Changing a minibinder against an SseB N-terminal domain protein

The target is an SseB protein N-terminal domain-containing protein from a Lachnospiraceae bacterium.

Target sequence: MENPALHLTAIYFVQELRKNPGQTMTEELKELYEEMLAHFGRGRYIVAAGQDQGIPALKGNDGQIYQPLFTDFLEFQKFNRENLFRAMVVEADKIPKLIPKESSGVVVNPLGVNVQFKLARRE

Starting binder: GIEKIIEALKNFAKEKGFEAEERIRNVGNWEDQAVLHLRNPNSKKLKEIYVWIFDDGEVIFSYPPSEDSKEFEKIVEEAEEVLKKLQ

The predicted pose of the binder on its target:
Amino acid sequence: MENPALHLTAIYFVQELRKNPGQTMTEELKELYEEMLAHFGRGRYIVAAGQDQGIPALKGNDGQIYQPLFTDFLEFQKFNRENLFRAMVVEADKIPKLIPKESSGVVVNPLGVNVQFKLARRE
Amino acid sequence: GIEKIIEALKNFAKEKGFEAEERIRNVGNWEDQAVLHLRNPNSKKLKEIYVWIFDDGEVIFSYPPSEDSKEFEKIVEEAEEVLKKLQ
């Protein structure tokens, strides 16, 4: 279930982003983002599912809607402190089918590195 | 639609020792969708599988993170062979 390559690149990306807050992406940030995206696509993630099997929605800093994904059970437990959700493991390439049409994508480990990926719902 | 897929997966699950429960029909709207919860409390390696069945015939399998991923992958490969015969 672990994806250490994604974890490492996400840490570097967040660190670099903090050096230039509010600015357009530098060439280095674009390269880090593309590296993260490649690692994301090869992984498996925990999805939080409610009693109606709905996946919760989180509002990003850009005001758009994202679905949370978790790289491990500890990250999921931070999110699920009230025991409202079940943890389900899903392959990354299946995630676009599971998010709603109004979603702008996913946020990995929202209570950790909190990295967003833009994805469209696959019809 | 999806009734043939649901029935095939219920029969497959029974052959593998799982009890199948259709938990939700038409998830999120009025469209023909389903979620099956497959349970086998007697298994030491894989006690639960969750199955999402969509109106276009796509099926997505998932499992709780505490379960054995190798056993899950083995069961899913066999299930997907069953689904190919429905096409």

However plausible they look, all the structures and binding effects here are computed, and none has been measured.

Problem: Binder loop residue W30 has no steady target contact, while strand residue Y63 hydrogen-bonds to target R44 and pairs its backbone with V89. What do W30F and Y63K do together?

Solution: The mutant is predicted to be strongly beneficial and becomes the parent, the design to beat. F30 grazes target L98, and K63 keeps only the backbone bond. Binder E58 gains a salt bridge to K94, while binder E73 loses one to R44. Neither change can be credited alone.

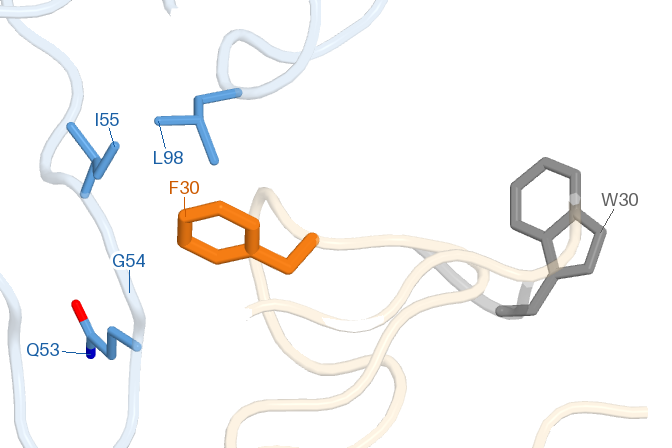
W30F near target Q53, G54, I55 and L98, with the old side chain gray, the new one orange and target residues blue. Dashes in these pictures mark polar contacts in a single prediction; the discussion ignores those that don't recur across predictions.

Problem: Binder P64, in a loop, rests against target M88. How does P64V fare?

Solution: It is predicted to be strongly deleterious. Valine only brushes target A87 and V89. Proline's rigid ring probably holds the loop against M88.

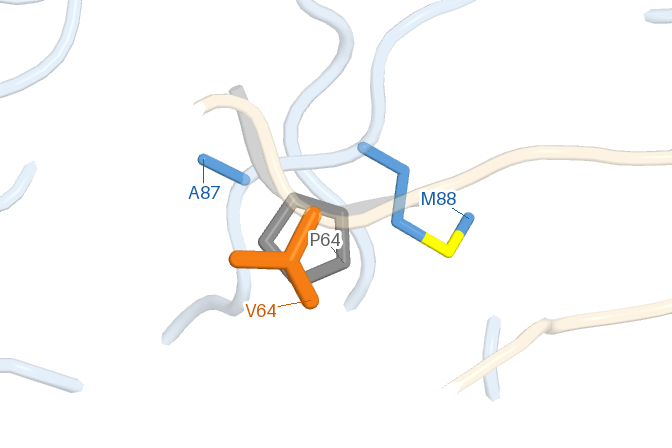
P64V beside target A87 and M88.

Problem: Binder loop residue N29 lightly touches target P100. What if N29A is combined with P64F, at the M88 contact?

Solution: The predicted effect is strongly deleterious, and no reliable binding arrangement emerges. Losing proline is a plausible cause, given P64V, but N29A may contribute.

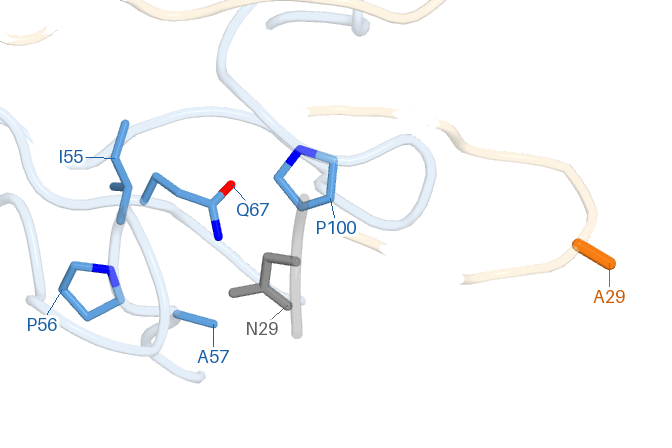
N29A near target I55, Q67 and P100.

Problem: On the binder's strands, R23 hydrogen-bonds to the backbone of target Q51, and F54 lies against K97 and L98. What follows from R23H with F54E?

Solution: This pair is predicted to be strongly deleterious, leaving the binder's placement uncertain. A charge beside L98 probably spoils hydrophobic packing, though the shorter histidine may also miss Q51.

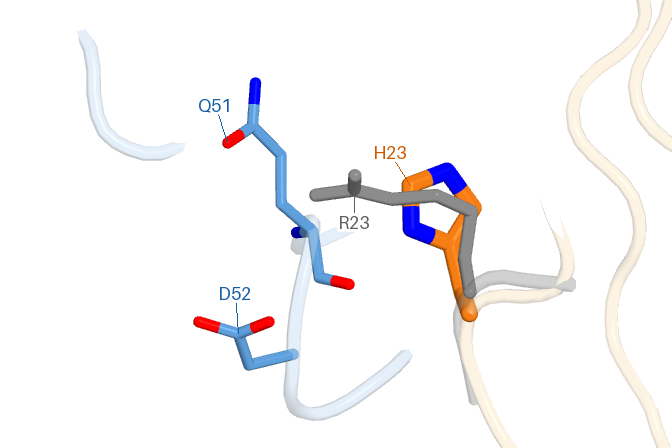
R23H near target Q51 and D52.

Problem: Binder loop residue P65 nestles among target I46, F73, A87 and V89. What is the effect of P65M?

Solution: Methionine is predicted to be strongly deleterious, with no dependable model of the complex. This hydrophobic patch seems to suit a compact ring better than a long, flexible chain.

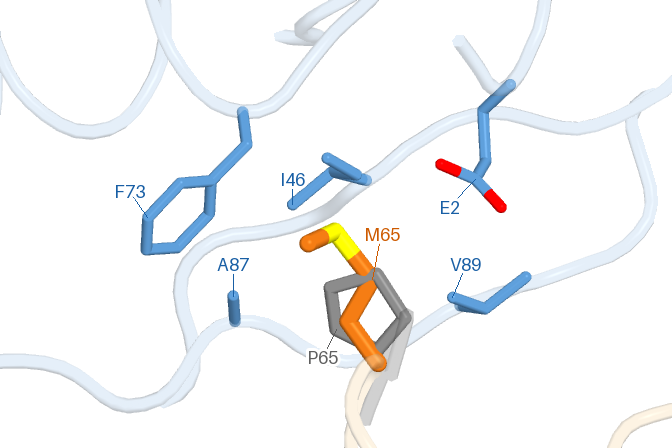
P65M among target I46, F73, A87 and V89.

Problem: Binder loop residue E31 makes no lasting target contact. Does E31R matter?

Solution: The change is predicted to be deleterious. Arginine finds no steady partner either, so the contacts do not explain the loss.

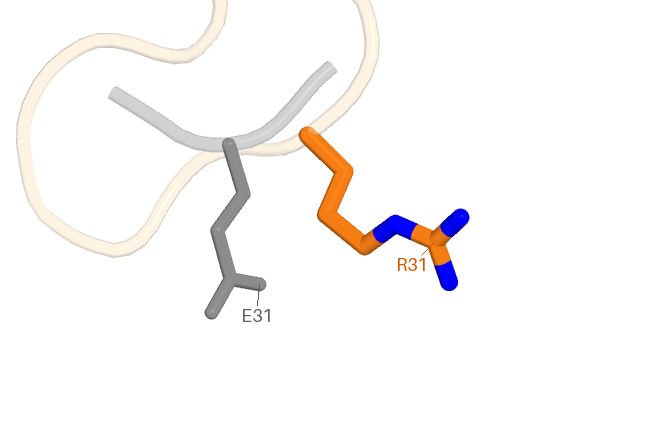
E31R, with no target residue close enough to draw.

Problem: Binder strand residue W52 lies against target A49 and L98. What does W52F do?

Solution: A deleterious effect is predicted. Phenylalanine keeps L98 but trades A49 for M88. Binder E31 gains a salt bridge to K101, and binder S62 a hydrogen bond to the V89 backbone. Even so, the larger tryptophan probably fills this space better.

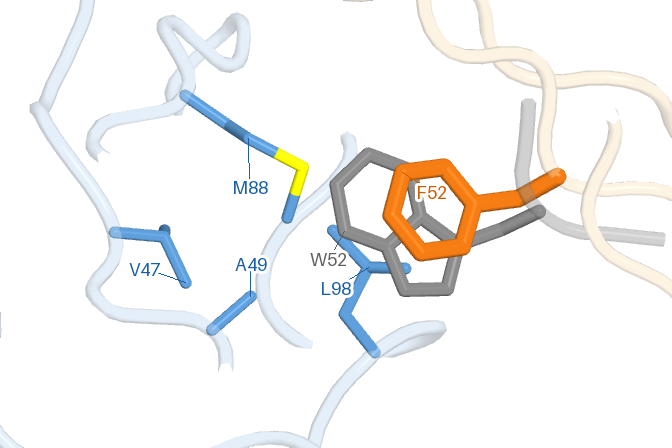
W52F among target V47, A49, M88 and L98.

Problem: In the binder's loops, D56 forms a salt bridge with target K97, and P64 meets M88. How do D56F and P64R fare?

Solution: Together they are predicted to be strongly deleterious, and the binder cannot be placed reliably. Losing either the charge pair or the proline could be responsible.

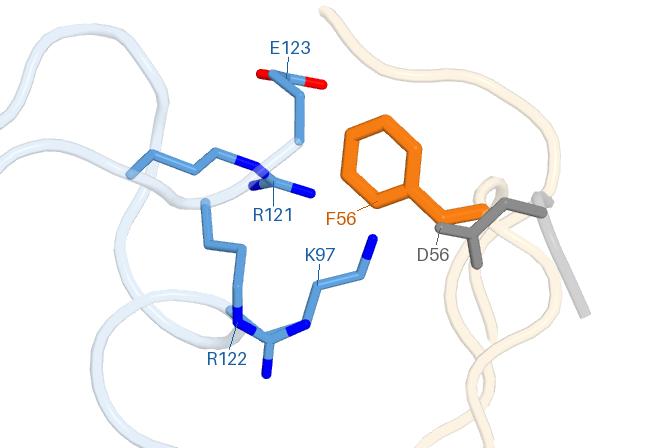
D56F near target K97, R121, R122 and E123.

Problem: Binder K63 holds target V89 through its backbone. What happens when K63E reverses its charge?

Solution: The change is predicted to be beneficial, and this mutant becomes the parent. The backbone bond persists, binder H37 now meets R86 and binder E48 meets M88, while the bridge from binder E58 to K94 goes. Glutamate adds no contact itself, so the gain may be indirect.

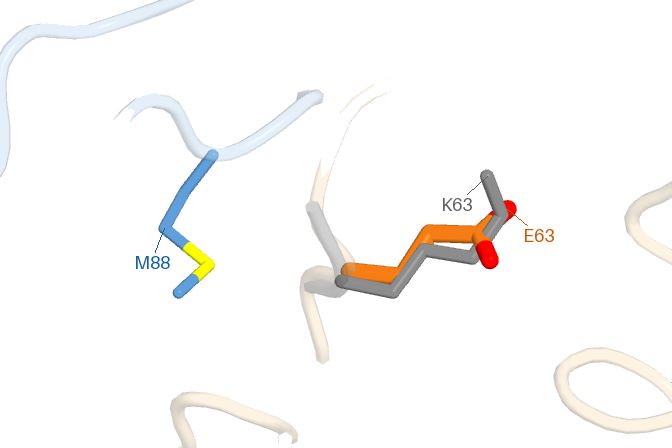
K63E beside target M88.

Problem: Binder F54 covers target K97 and L98, while binder helix residue E73 now has no steady partner. What comes of F54D with E73R?

Solution: The mutant is predicted to be strongly deleterious and has no trustworthy bound structure. As with F54E, losing the aromatic ring is the likelier cause, but it is not isolated here.

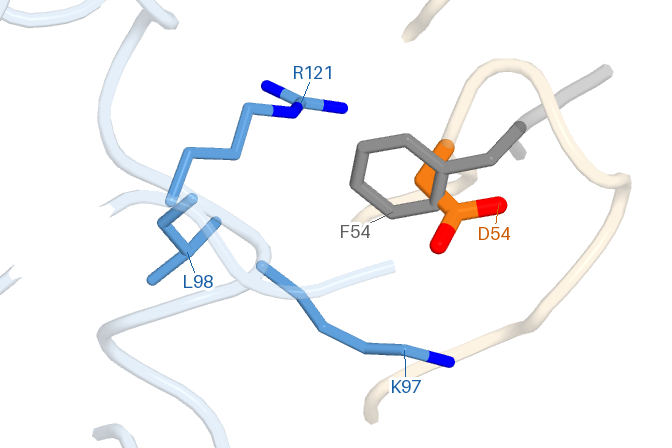
F54D near target K97, L98 and R121.

Problem: Binder strand residue Y50 touches target A49, R86 and M88. What does Y50F, which removes the hydroxyl, do?

Solution: Its predicted effect is strongly deleterious. The ring trades A49 for Q53, which binder I24 and V35 also reach, while binder R23, H37 and E48 lose their hold on Q51, R86 and M88, respectively. Tyrosine may help set how the binder's sheet sits, although no hydrogen bond from its hydroxyl accounts for this.

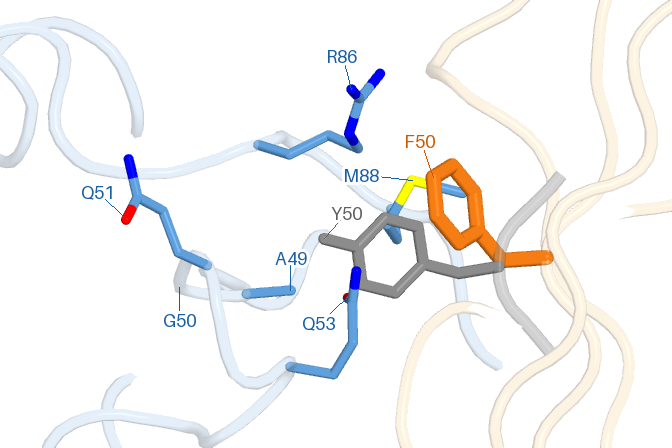
Y50F among target A49, Q51, Q53, R86 and M88.

Problem: Binder E63 pairs with the target V89 backbone, and P65 contacts I46, A87 and V89. How do E63K and P65A fare together?

Solution: They are predicted to be strongly deleterious. K63 keeps the pairing. A65 touches I46 and A87 and gains a backbone bond to A87, but loses V89, and contacts shift across the binder's sheet. Alanine probably underfills the patch, though undoing K63E may add to the cost.

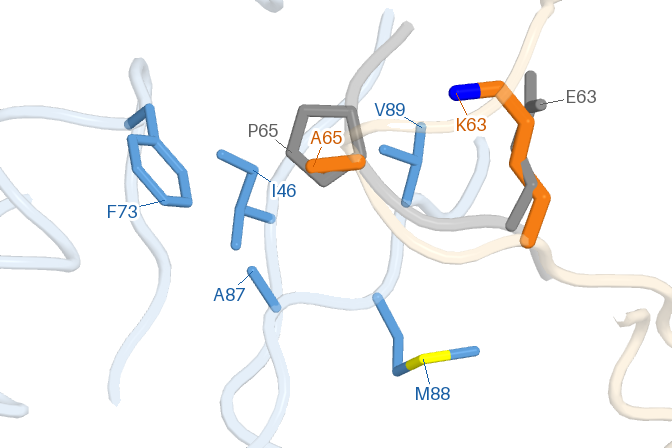
P65A and E63K near target I46, F73, A87, M88 and V89.

Problem: Binder strand residue H37 leans on target R86, and E63 has its backbone bond to V89. What about H37E with E63K?

Solution: This combination is predicted to be beneficial and becomes the parent. E37 forms a salt bridge with R86, K63 keeps the backbone bond, and binder P65 regains target F73. Binder R23 no longer sits near the like-charged R86. Only H37E separates this mutant from the earlier K63 parent, which it surpasses, so the new charge pair is the likely reason.

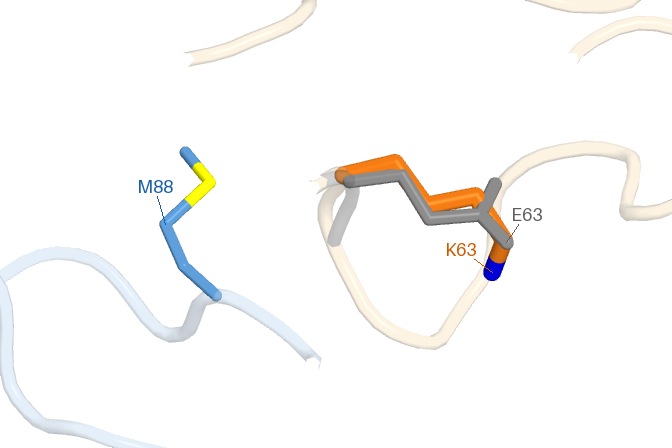
E63K beside target M88.

Problem: Binder F30 now lies against target G54, I55, L98, I99 and P100. What does F30W do there?

Solution: The change is predicted to be neutral, so the parent stays. Tryptophan keeps those contacts and hydrogen-bonds to the L98 backbone, while binder N29 bonds to E102. Either ring appears to cover this surface adequately.

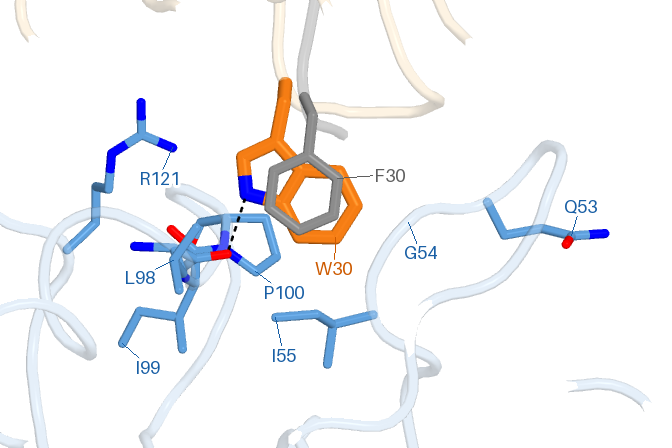
F30W among target G54, I55, L98, I99 and P100.

Problem: Binder F54 still sits against target K97 and L98. What is the effect of F54R alone?

Solution: Arginine is predicted to be strongly deleterious, and no convincing complex results. Mutants with either charge here fare badly, suggesting a need for hydrophobic contact with L98 and the aliphatic stem of K97.

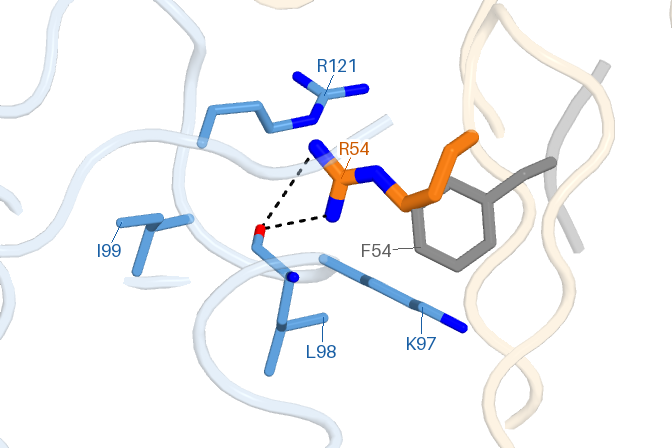
F54R near target K97, L98, I99 and R121.

Problem: On one binder strand, I60 contacts target K94, K97 and L98, and S62 skims M88, V89 and V90. What follows from I60K with S62P?

Solution: The prediction is strongly deleterious, with the binding geometry unresolved. Lysine would face two target lysines, and proline could distort the strand that pairs with V89. Either might suffice.

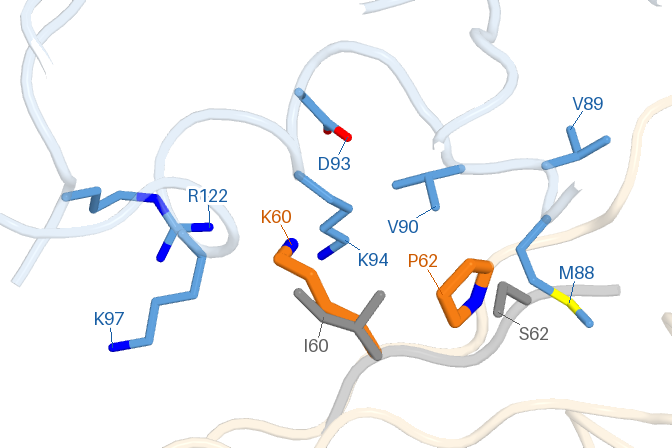
I60K and S62P near target M88, V89, V90, K94 and K97.

Problem: Binder Y50 touches target A49 and M88, while strand residue E58 bridges to K94 and R122 and rests on K97. How do Y50I and E58D fare?

Solution: The pair is predicted to be strongly deleterious. I50 keeps only M88, and D58 bridges to K97 in place of its former partners. Binder E48, W52 and F54 also lose contacts. Both smaller side chains may fall short.

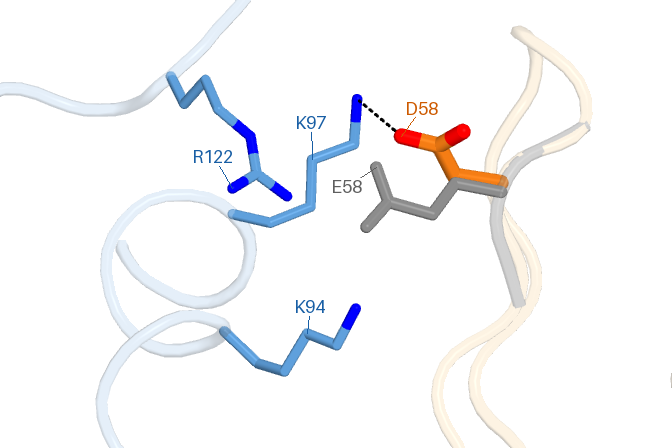
E58D near target K94, K97 and R122.

Problem: Binder E37 forms a salt bridge with target R86, as E58 does with K94 and R122. What do E37L and E58D do?

Solution: Here the predicted result is strongly deleterious. Leucine only grazes R86, and D58 touches K97 without any salt bridge. The lost charge pairs probably explain this, though their shares cannot be separated.

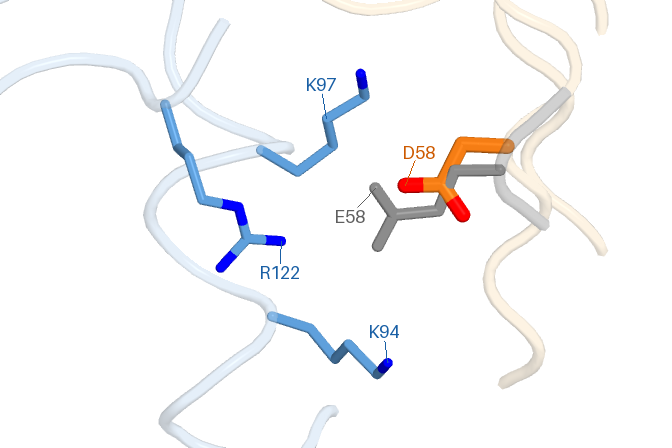
E58D beside target K94, K97 and R122.

Problem: Binder F30 covers target G54, I55 and L98 to P100, and K63 pairs with the V89 backbone. What comes of F30W with K63R?

Solution: The mutant is predicted to be neutral and is not kept. W30 bonds to the L98 backbone but loses I99. R63 keeps the pairing and adds side-chain contact with V89, yet approaches the like-charged target R44. These effects may offset one another.

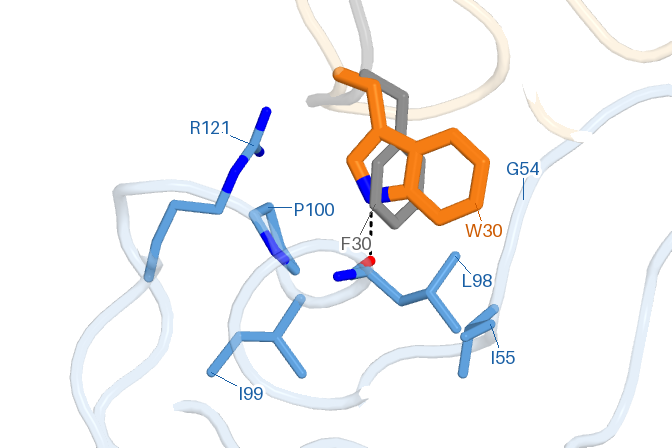
F30W near target G54, I55, L98, I99 and P100.

The best design overall carries W30F, H37E and Y63K. It is predicted to bind far better than the start, with a confidently modelled interface.

Final binder: GIEKIIEALKNFAKEKGFEAEERIRNVGNFEDQAVLELRNPNSKKLKEIYVWIFDDGEVIFSKPPSEDSKEFEKIVEEAEEVLKKLQ

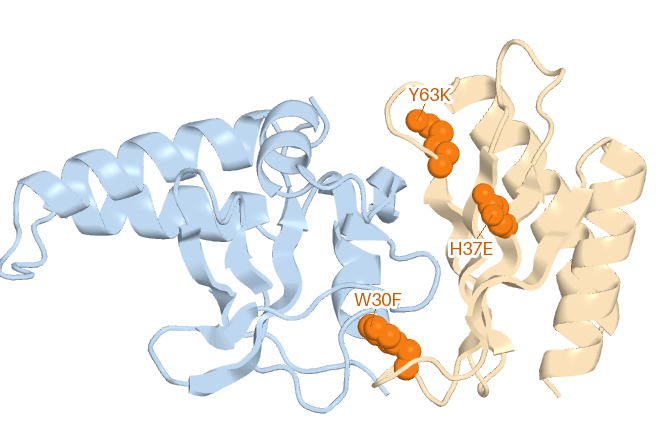
The final complex, with the target pale blue, the binder pale orange and side chains that differ from the start as orange spheres.

The predictions favor a binder with a hydrophobic sheet face: tryptophan at 52 against target A49 and L98, tyrosine at 50 against A49 and M88, and F54 and I60 against K97 and L98. Either phenylalanine or tryptophan serves at binder position 30, beside target I55 and P100. Position 63 pairs with target V89 through its backbone and accepts lysine, glutamate or arginine. Prolines are favored at 64, against target M88, and at 65, against I46, F73, A87 and V89.

Around this core, the models favor acidic binder residues facing the target's basic ones: E37 and E48 at R86, D56 at K97, E58 at K94 and R122, and D32 at R121. Of these, only E37 has its benefit isolated. The predictions argue against charge at binder position 54, smaller side chains at 50 or 52, replacing either proline, and arginine at 31. Shortening E58 and introducing I60K or S62P also look unfavorable, though each was tried only alongside another change.